# Substitutions in a minibinder against a calcineurin-like phosphoesterase

The target is a calcineurin-like phosphoesterase domain-containing protein from Chloroflexota.

Target sequence: MRYAILSDIHGNQLALERVLADARLQNTDTVLCLGDIGSDACLDRLREIEATLVFGNWEVSQWGYLRPDNQELVRNLPPMLSGDSFLAAHAAPWWPEGLANVEDFMNYILQRGVKWQALFPYLDKDENAFWQAVAELESAERHLLFHGHTHVQMAHRVGPTGRIVRLRQPQFILDRRAHYIVSVGSVSRPEDGPGPKYALYDDETATVQLESPS

Starting binder: SDESWVDDDDDDDDDDDLDSPEGKIIVRLARLLLAIYREFHKHQDKFSPEGQEEFLERFREVRKFLENA

Here is the predicted structure of the unmutated complex.
Amino acid sequence: MRYAILSDIHGNQLALERVLADARLQNTDTVLCLGDIGSDACLDRLREIEATLVFGNWEVSQWGYLRPDNQELVRNLPPMLSGDSFLAAHAAPWWPEGLANVEDFMNYILQRGVKWQALFPYLDKDENAFWQAVAELESAERHLLFHGHTHVQMAHRVGPTGRIVRLRQPQFILDRRAHYIVSVGSVSRPEDGPGPKYALYDDETATVQLESPS
Amino acid sequence: SDESWVDDDDDDDDDDDLDSPEGKIIVRLARLLLAIYREFHKHQDKFSPEGQEEFLERFREVRKFLENA
């Protein structure tokens, strides 16, 4: 199966359409959106193509601006996805026990008085959070994480003895003895150069491709 | 400016012995270290920021020992 994994649309419908058009040319079978969708128009489009959605921090902070039907859909979005060979989340692949959706997240924050940022770390800058993500992959018997949130497209390989290397090539095949942390980048607000960013994953060939359509 | 905790080197050569009896032990210890880290993180909010950084420092040291073993 070929996955297109995109994130951080922030309401930019034109950028979303550029990514979806490129994903179709790449023979994508399914679309995963890792959150920060940002508008009714983008959400309507993702629903039309039957994309799989998890929530990001904008699903909480921008919830009130959505139409009621989209508010209901977003309220029930999960914080992460566990695929057969990967984990996917907006920021991090670990969540408090019993937190299953946006509504649970809102209740959790209110009950505990916790800043929401604590559940949305930046894996490219927070070494503690990075290592926890690796530990969650090991515990889940997965070797691959896709995440958004950072707006910087990159990939890290963590070798079987714990050595961390930033991968410089835009395409690589997974080594089953390693763990991979893949930041898909932002559809609309990349901080690492112009143009939309997203990722492709082929689970039959174990190949990841970091895409930046022009 | 990349994070200092990430290596830029291609290290494929460092893993040549991982299928040896010694290499398998090192890999197993590295996996156990990840399990210890995960357990620490479950209770991380009960430690000061200084205590969390101290744990991460010790974790780096053990990991580097395993890389060089």

All structures and binding changes here come from computational prediction, not measurement.

## Step 1: R38→Q

What happens when R38, in the binder's first helix, becomes glutamine?

Result: Predicted affinity falls, so the starting design remains the parent, the best design so far. Arginine lies against target A135, E136 and S139, forming a salt bridge with E136 and a hydrogen bond to S139. Neutral glutamine touches A135 and hydrogen-bonds to E136, but cannot pair charges.

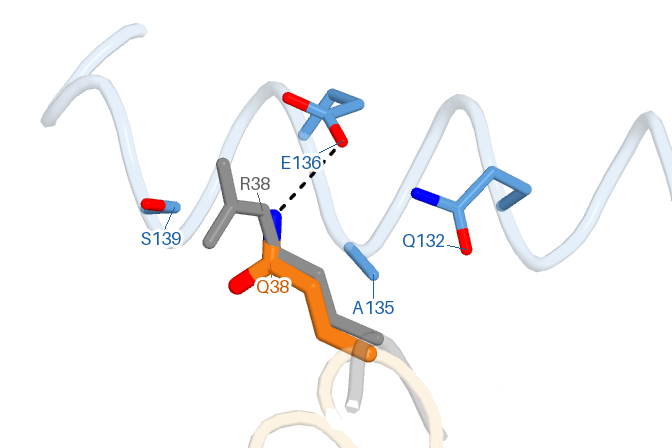
R38→Q near target A135, E136 and S139, with the old side chain gray, the new one orange and target residues blue. Dashes in these pictures mark polar contacts in a single prediction; the text goes by what most predictions agree on, which may be fewer bonds.

## Step 2: L34→Q

How does glutamine fare one turn earlier, replacing L34?

Result: The variant is expected to be a weaker binder and is dropped. Leucine nestles among target W131, V134, A135 and E138. Glutamine hydrogen-bonds to the W131 backbone but packs only against A135, suggesting that this pocket prefers a nonpolar occupant.

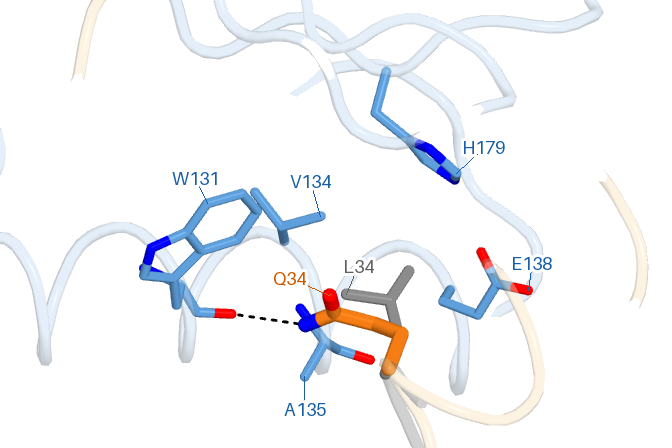
L34→Q beside target W131, V134, A135 and E138.

## Step 3: R38→I

What does hydrophobic isoleucine do at binder position 38?

Result: Predicted affinity drops, and R38 stays. Isoleucine touches target A135 and E138 but makes neither of arginine's polar bonds. Both replacements lose the E136 salt bridge, so the positive charge probably matters.

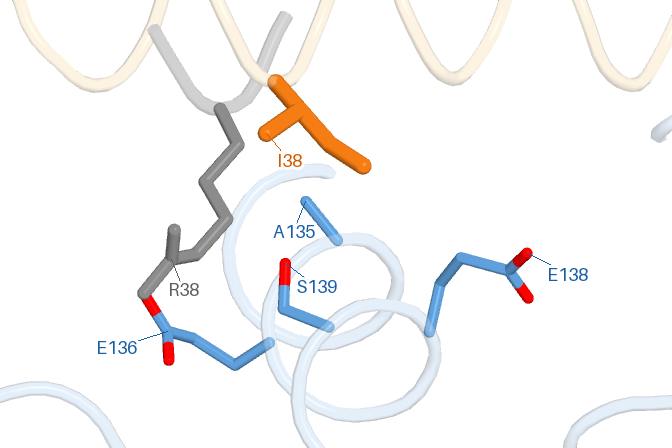
R38→I near target A135, E136, E138 and S139.

## Step 4: W5→F/V27→D

What follows from a smaller ring in the binder's N-terminal loop and an acid in its first helix?

Result: The pair is expected to bind more weakly and is discarded. In the parent, W5 rests on target E127, F130 and I164, and V27 on P160. The variant cannot be placed reliably on the target, so its contacts are unknown and neither substitution can be singled out.

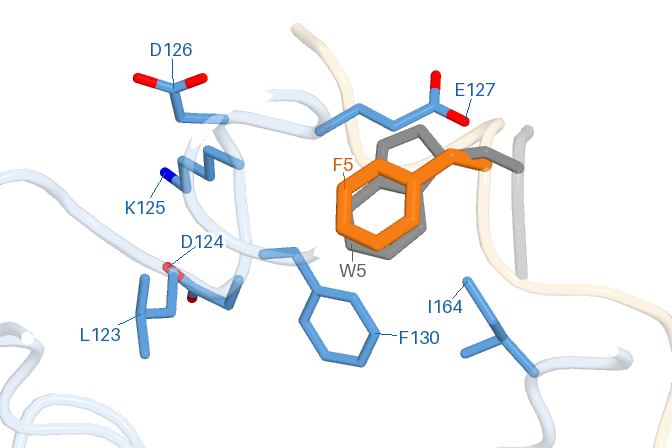
W5→F with target E127, F130 and I164.

## Step 5: L56→F

How does the design respond to phenylalanine at position 56, in its second helix?

Result: Predicted affinity rises, making this the new parent. Leucine touches only target N128, while phenylalanine also reaches E127. The broader ring may cover more of the target helix.

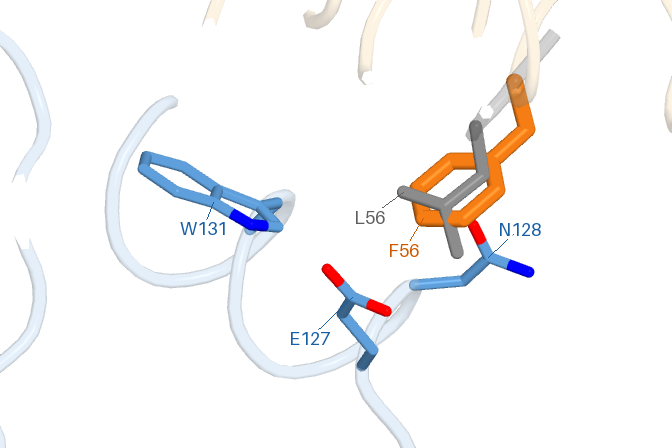
L56→F near target E127, N128 and W131.

## Step 6: D15→F

What if D15, in the binder's acidic loop, becomes phenylalanine?

Result: This design is expected to be a stronger binder and becomes the parent. D15 has no lasting contact in the preceding parent, whereas F15 settles against target R157, P160, D175 and R177. The gain could reflect new packing, removal of a negative charge near target D175, or both.

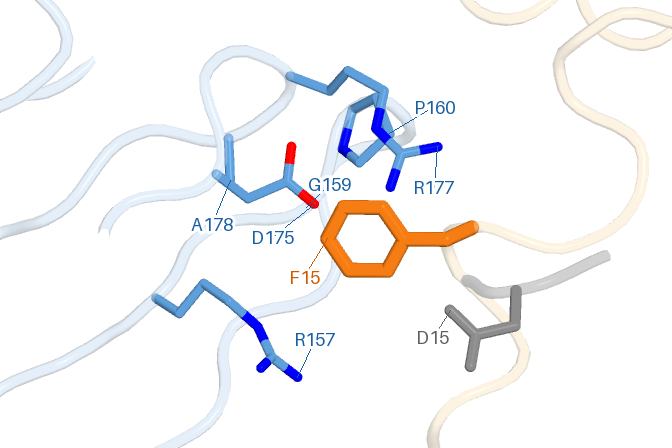
D15→F among target R157, P160, D175 and R177.

## Step 7: F15→L/R31→K

What comes of leucine at loop position 15 together with lysine at 31 in the first helix?

Result: Predicted affinity holds about level, and the parent stays. Leucine keeps target P160 and R177 but loses R157 and D175. Lysine still touches target E138, without arginine's salt bridge. Neither loss seems critical, although the substitutions could mask each other.

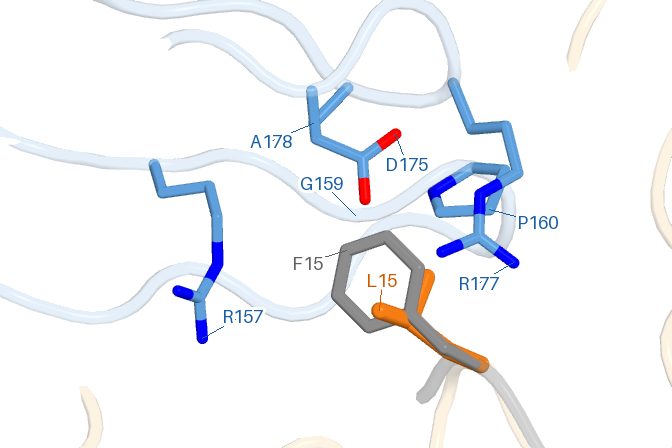
F15→L among target R157, P160, D175 and R177.

## Step 8: A30→M/E67→A

What happens with a longer side chain in the first helix and a shorter one near the end of the second?

Result: A stronger binder is predicted, and both substitutions carry forward. A30 touches only target T161, while methionine also reaches W131, P160 and G162. A67 keeps glutamate's contact with target R163 and adds a hydrogen bond between its backbone and that of T161. A closer fit around this target loop is plausible, but the credit cannot be divided.

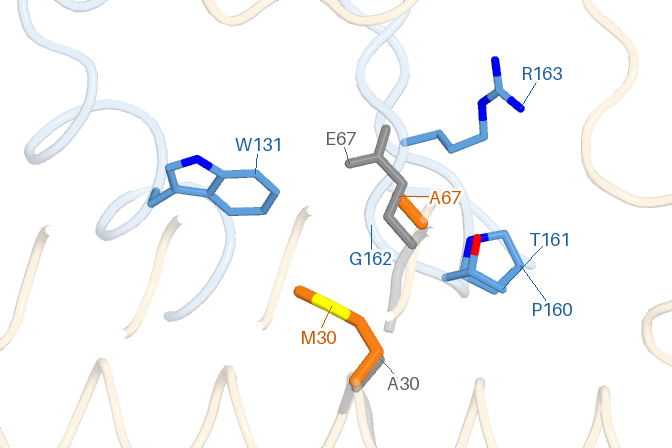
A30→M/E67→A around target W131, P160, T161, G162 and R163.

## Step 9: D10→Q/F15→H

How do glutamine and histidine fare together in the binder's acidic loop?

Result: Predicted affinity barely moves, so neither is kept. D10 only grazes target V165 and R166, while Q10 packs against V165. H15 holds none of phenylalanine's contacts steadily. Unless Q10 compensates, losing the aspartate may matter more at position 15 than gaining a snug ring.

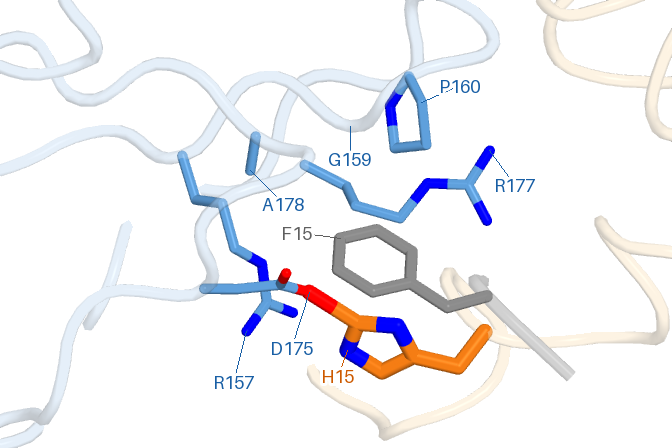
F15→H near target P160, D175 and R177.

## Step 10: D10→S

What does serine alone do at loop position 10?

Result: The variant is expected to bind about as well as the parent, which stays. Serine merely brushes target R163, much as aspartate brushes V165 and R166. This position appears peripheral.

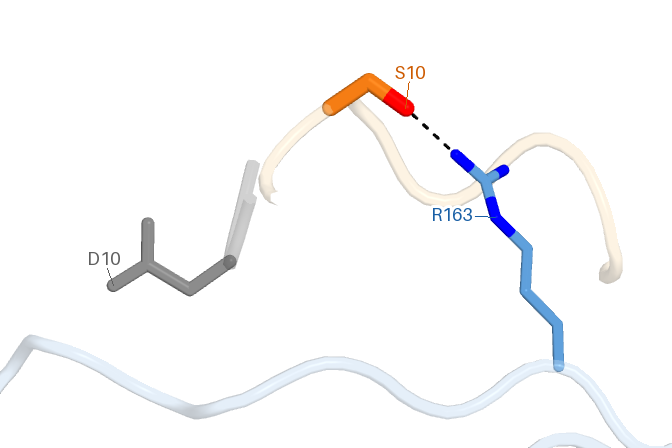
D10→S near target R163, with the old binder overlaid on the new pose.

## Step 11: R63→M

What if methionine replaces R63 in the binder's second helix?

Result: Predicted affinity declines, and R63 is retained. Arginine lies against target W131 and G162 and hydrogen-bonds to the G162 backbone. Methionine keeps only W131, and binder D8 loses its salt bridge to target R163. Arginine's polar tip may help secure the target loop.

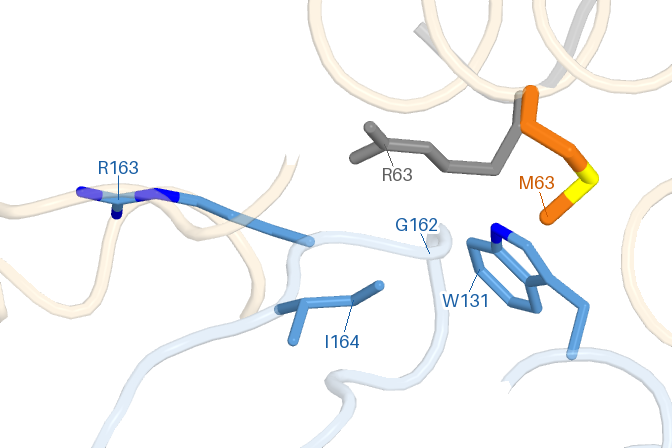
R63→M beside target W131, G162 and R163.

## Step 12: Y37→F

What is the effect of removing the hydroxyl from Y37, in the first helix?

Result: Expected binding is essentially unchanged, and Y37 stays. Phenylalanine gives up the hydrogen bond to the backbone of target N128 but packs against that residue, while keeping W131 and Q132. The ring seems sufficient.

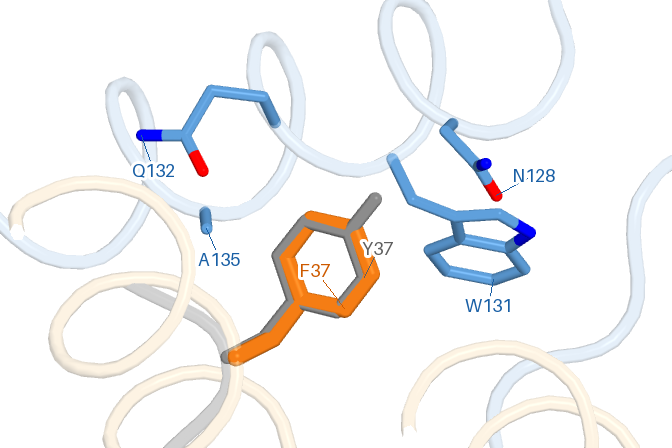
Y37→F against target N128, W131 and Q132.

## Step 13: F59→L/R63→M

How do leucine at 59 and methionine at 63 behave together in the second helix?

Result: The design is expected to be a weaker binder and is set aside. L59 loses phenylalanine's steady contact with target W131, and M63 again lacks the bond to G162. Since R63→M alone lowers predicted affinity, the cost of F59→L is uncertain.

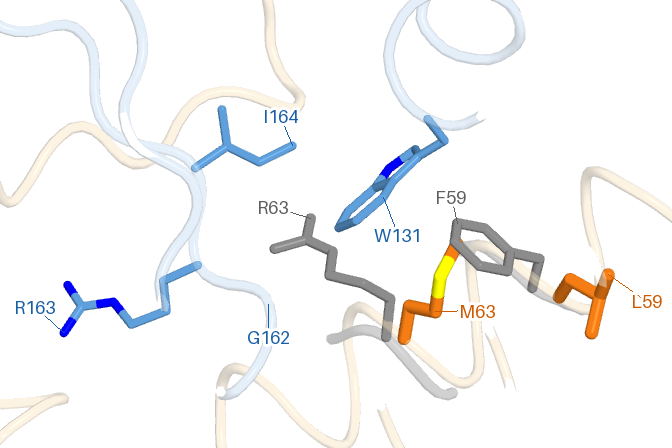
F59→L/R63→M near target W131 and G162.

## Step 14: E3→Q

What happens when E3, near the binder's N-terminus, loses its charge?

Result: Predicted affinity stays much the same, as does the parent. Glutamine keeps the hydrogen bond to target H156 and trades a salt bridge with R166 for a hydrogen bond to the D124 backbone, perhaps an even exchange.

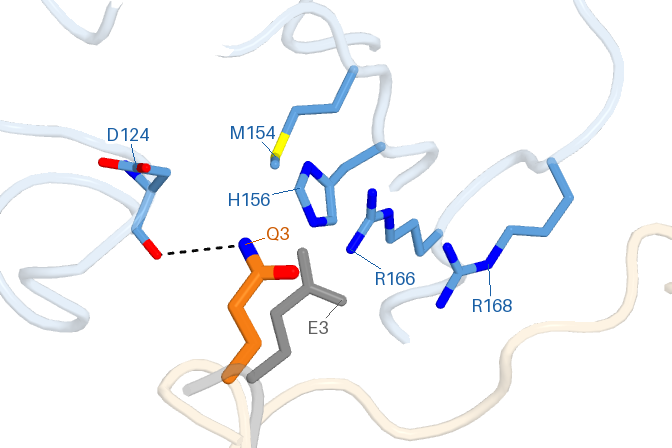
E3→Q near target D124, H156 and R166.

## Step 15: L66→V

How does valine compare with leucine at position 66 in the second helix?

Result: Predicted affinity falls, so L66 remains. Both residues only graze target T161, leaving the loss unexplained by contacts. Valine's lower helix propensity could play a part.

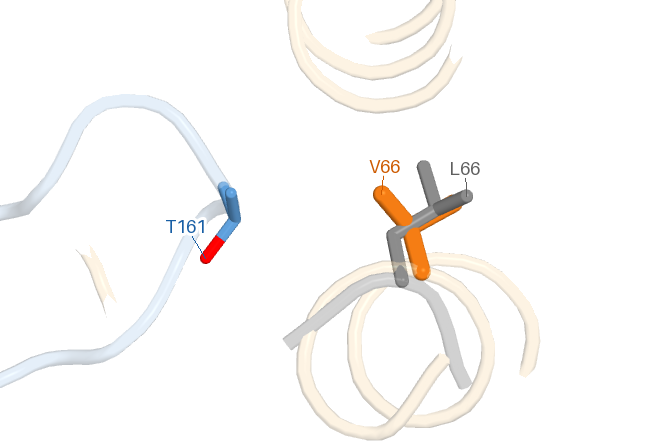
L66→V near target T161.

## Step 16: D14→E

What does one extra methylene do at binder loop position 14?

Result: No clear change in affinity is predicted, and D14 stays. Aspartate touches only target R163. Glutamate also reaches G159, P160 and T161, and hydrogen-bonds to the backbone from T161 to R163. The cost of stripping water from a charged group may offset these gains.

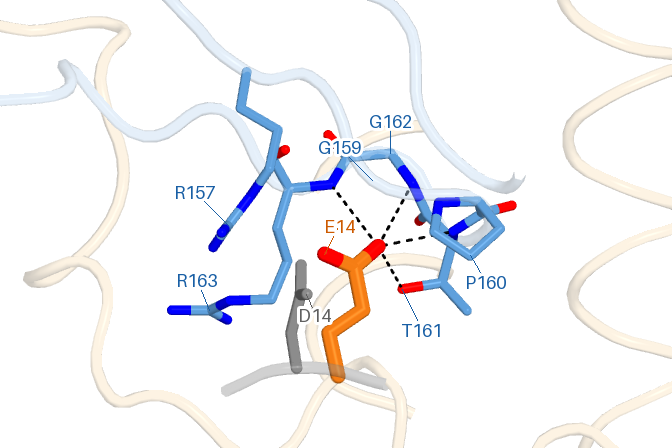
D14→E along target G159 to R163.

## Step 17: M30→F

What if M30, in the first helix, becomes aromatic?

Result: The variant is expected to roughly match the parent and is not adopted. Phenylalanine keeps methionine's four target partners and adds V158, but binder L34 loses W131, and F15 loses G159 and A178. Extra bulk seems to redistribute the packing.

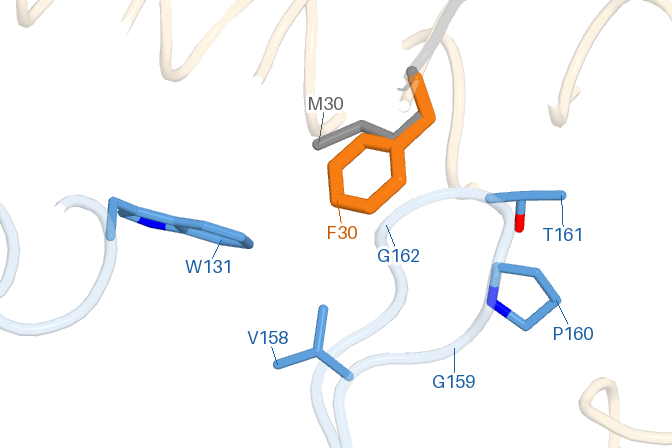
M30→F among target W131, V158, P160, T161 and G162.

## Step 18: H41→Y

How does tyrosine fare in place of H41, in the first helix?

Result: Predicted affinity rises, and the substitution is kept. Histidine touches target W94 and Q132. Tyrosine retains both and adds N128 and A129, so its longer side chain probably fills this site better.

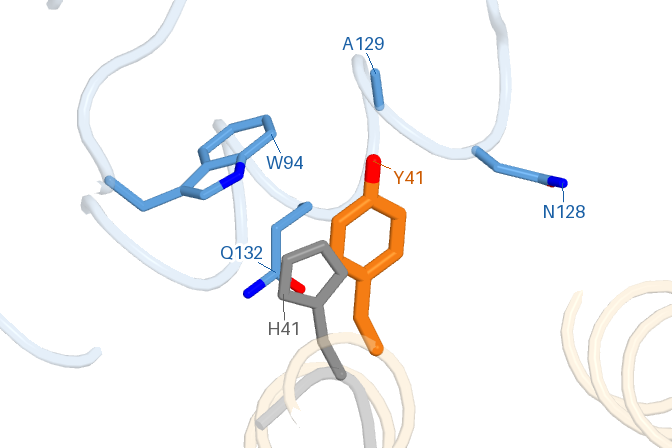
H41→Y among target W94, N128, A129 and Q132.

## The final design and what the target favors

The best design carries D15→F, A30→M, H41→Y, L56→F and E67→A. Its interface is confidently modelled, and it is expected to be a far stronger binder than the start.

Final binder: SDESWVDDDDDDDDFDDLDSPEGKIIVRLMRLLLAIYREFYKHQDKFSPEGQEEFFERFREVRKFLANA

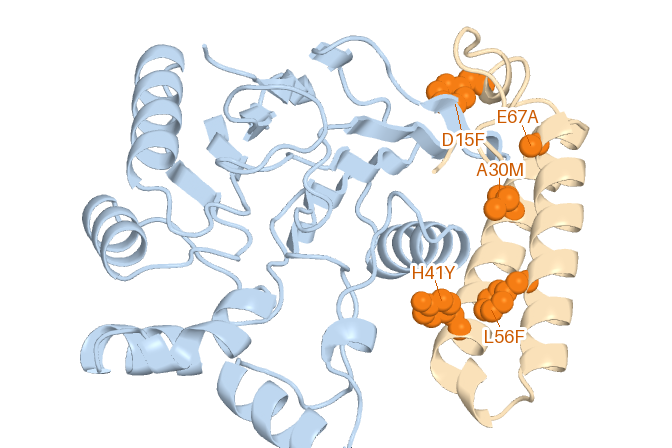
The final complex, with the target pale blue, the binder pale orange and side chains that differ from the start as orange spheres.

Along the target helix from E127 to S139, the predictions favor nonpolar leucine at binder position 34, arginine at 38 to pair with E136, and large aromatics at 41 and 56. Either tyrosine or phenylalanine serves at 37, and F59 adds cover for target W131.

Around the target's P160 to R163 loop, they favor arginine at binder position 63 and methionine or phenylalanine at 30, in a design with alanine at 67. Position 15 does better with phenylalanine than aspartate, though other uncharged residues may suffice. Binder W5 and D7 extend the interface to target I164, while positions 3, 10 and 14 tolerate the changes tried.

The predictions argue against glutamine at 34, removing the charge at 38 or 63, valine at 66, and the W5→F/V27→D pair. Extra contacts alone do not ensure higher predicted affinity.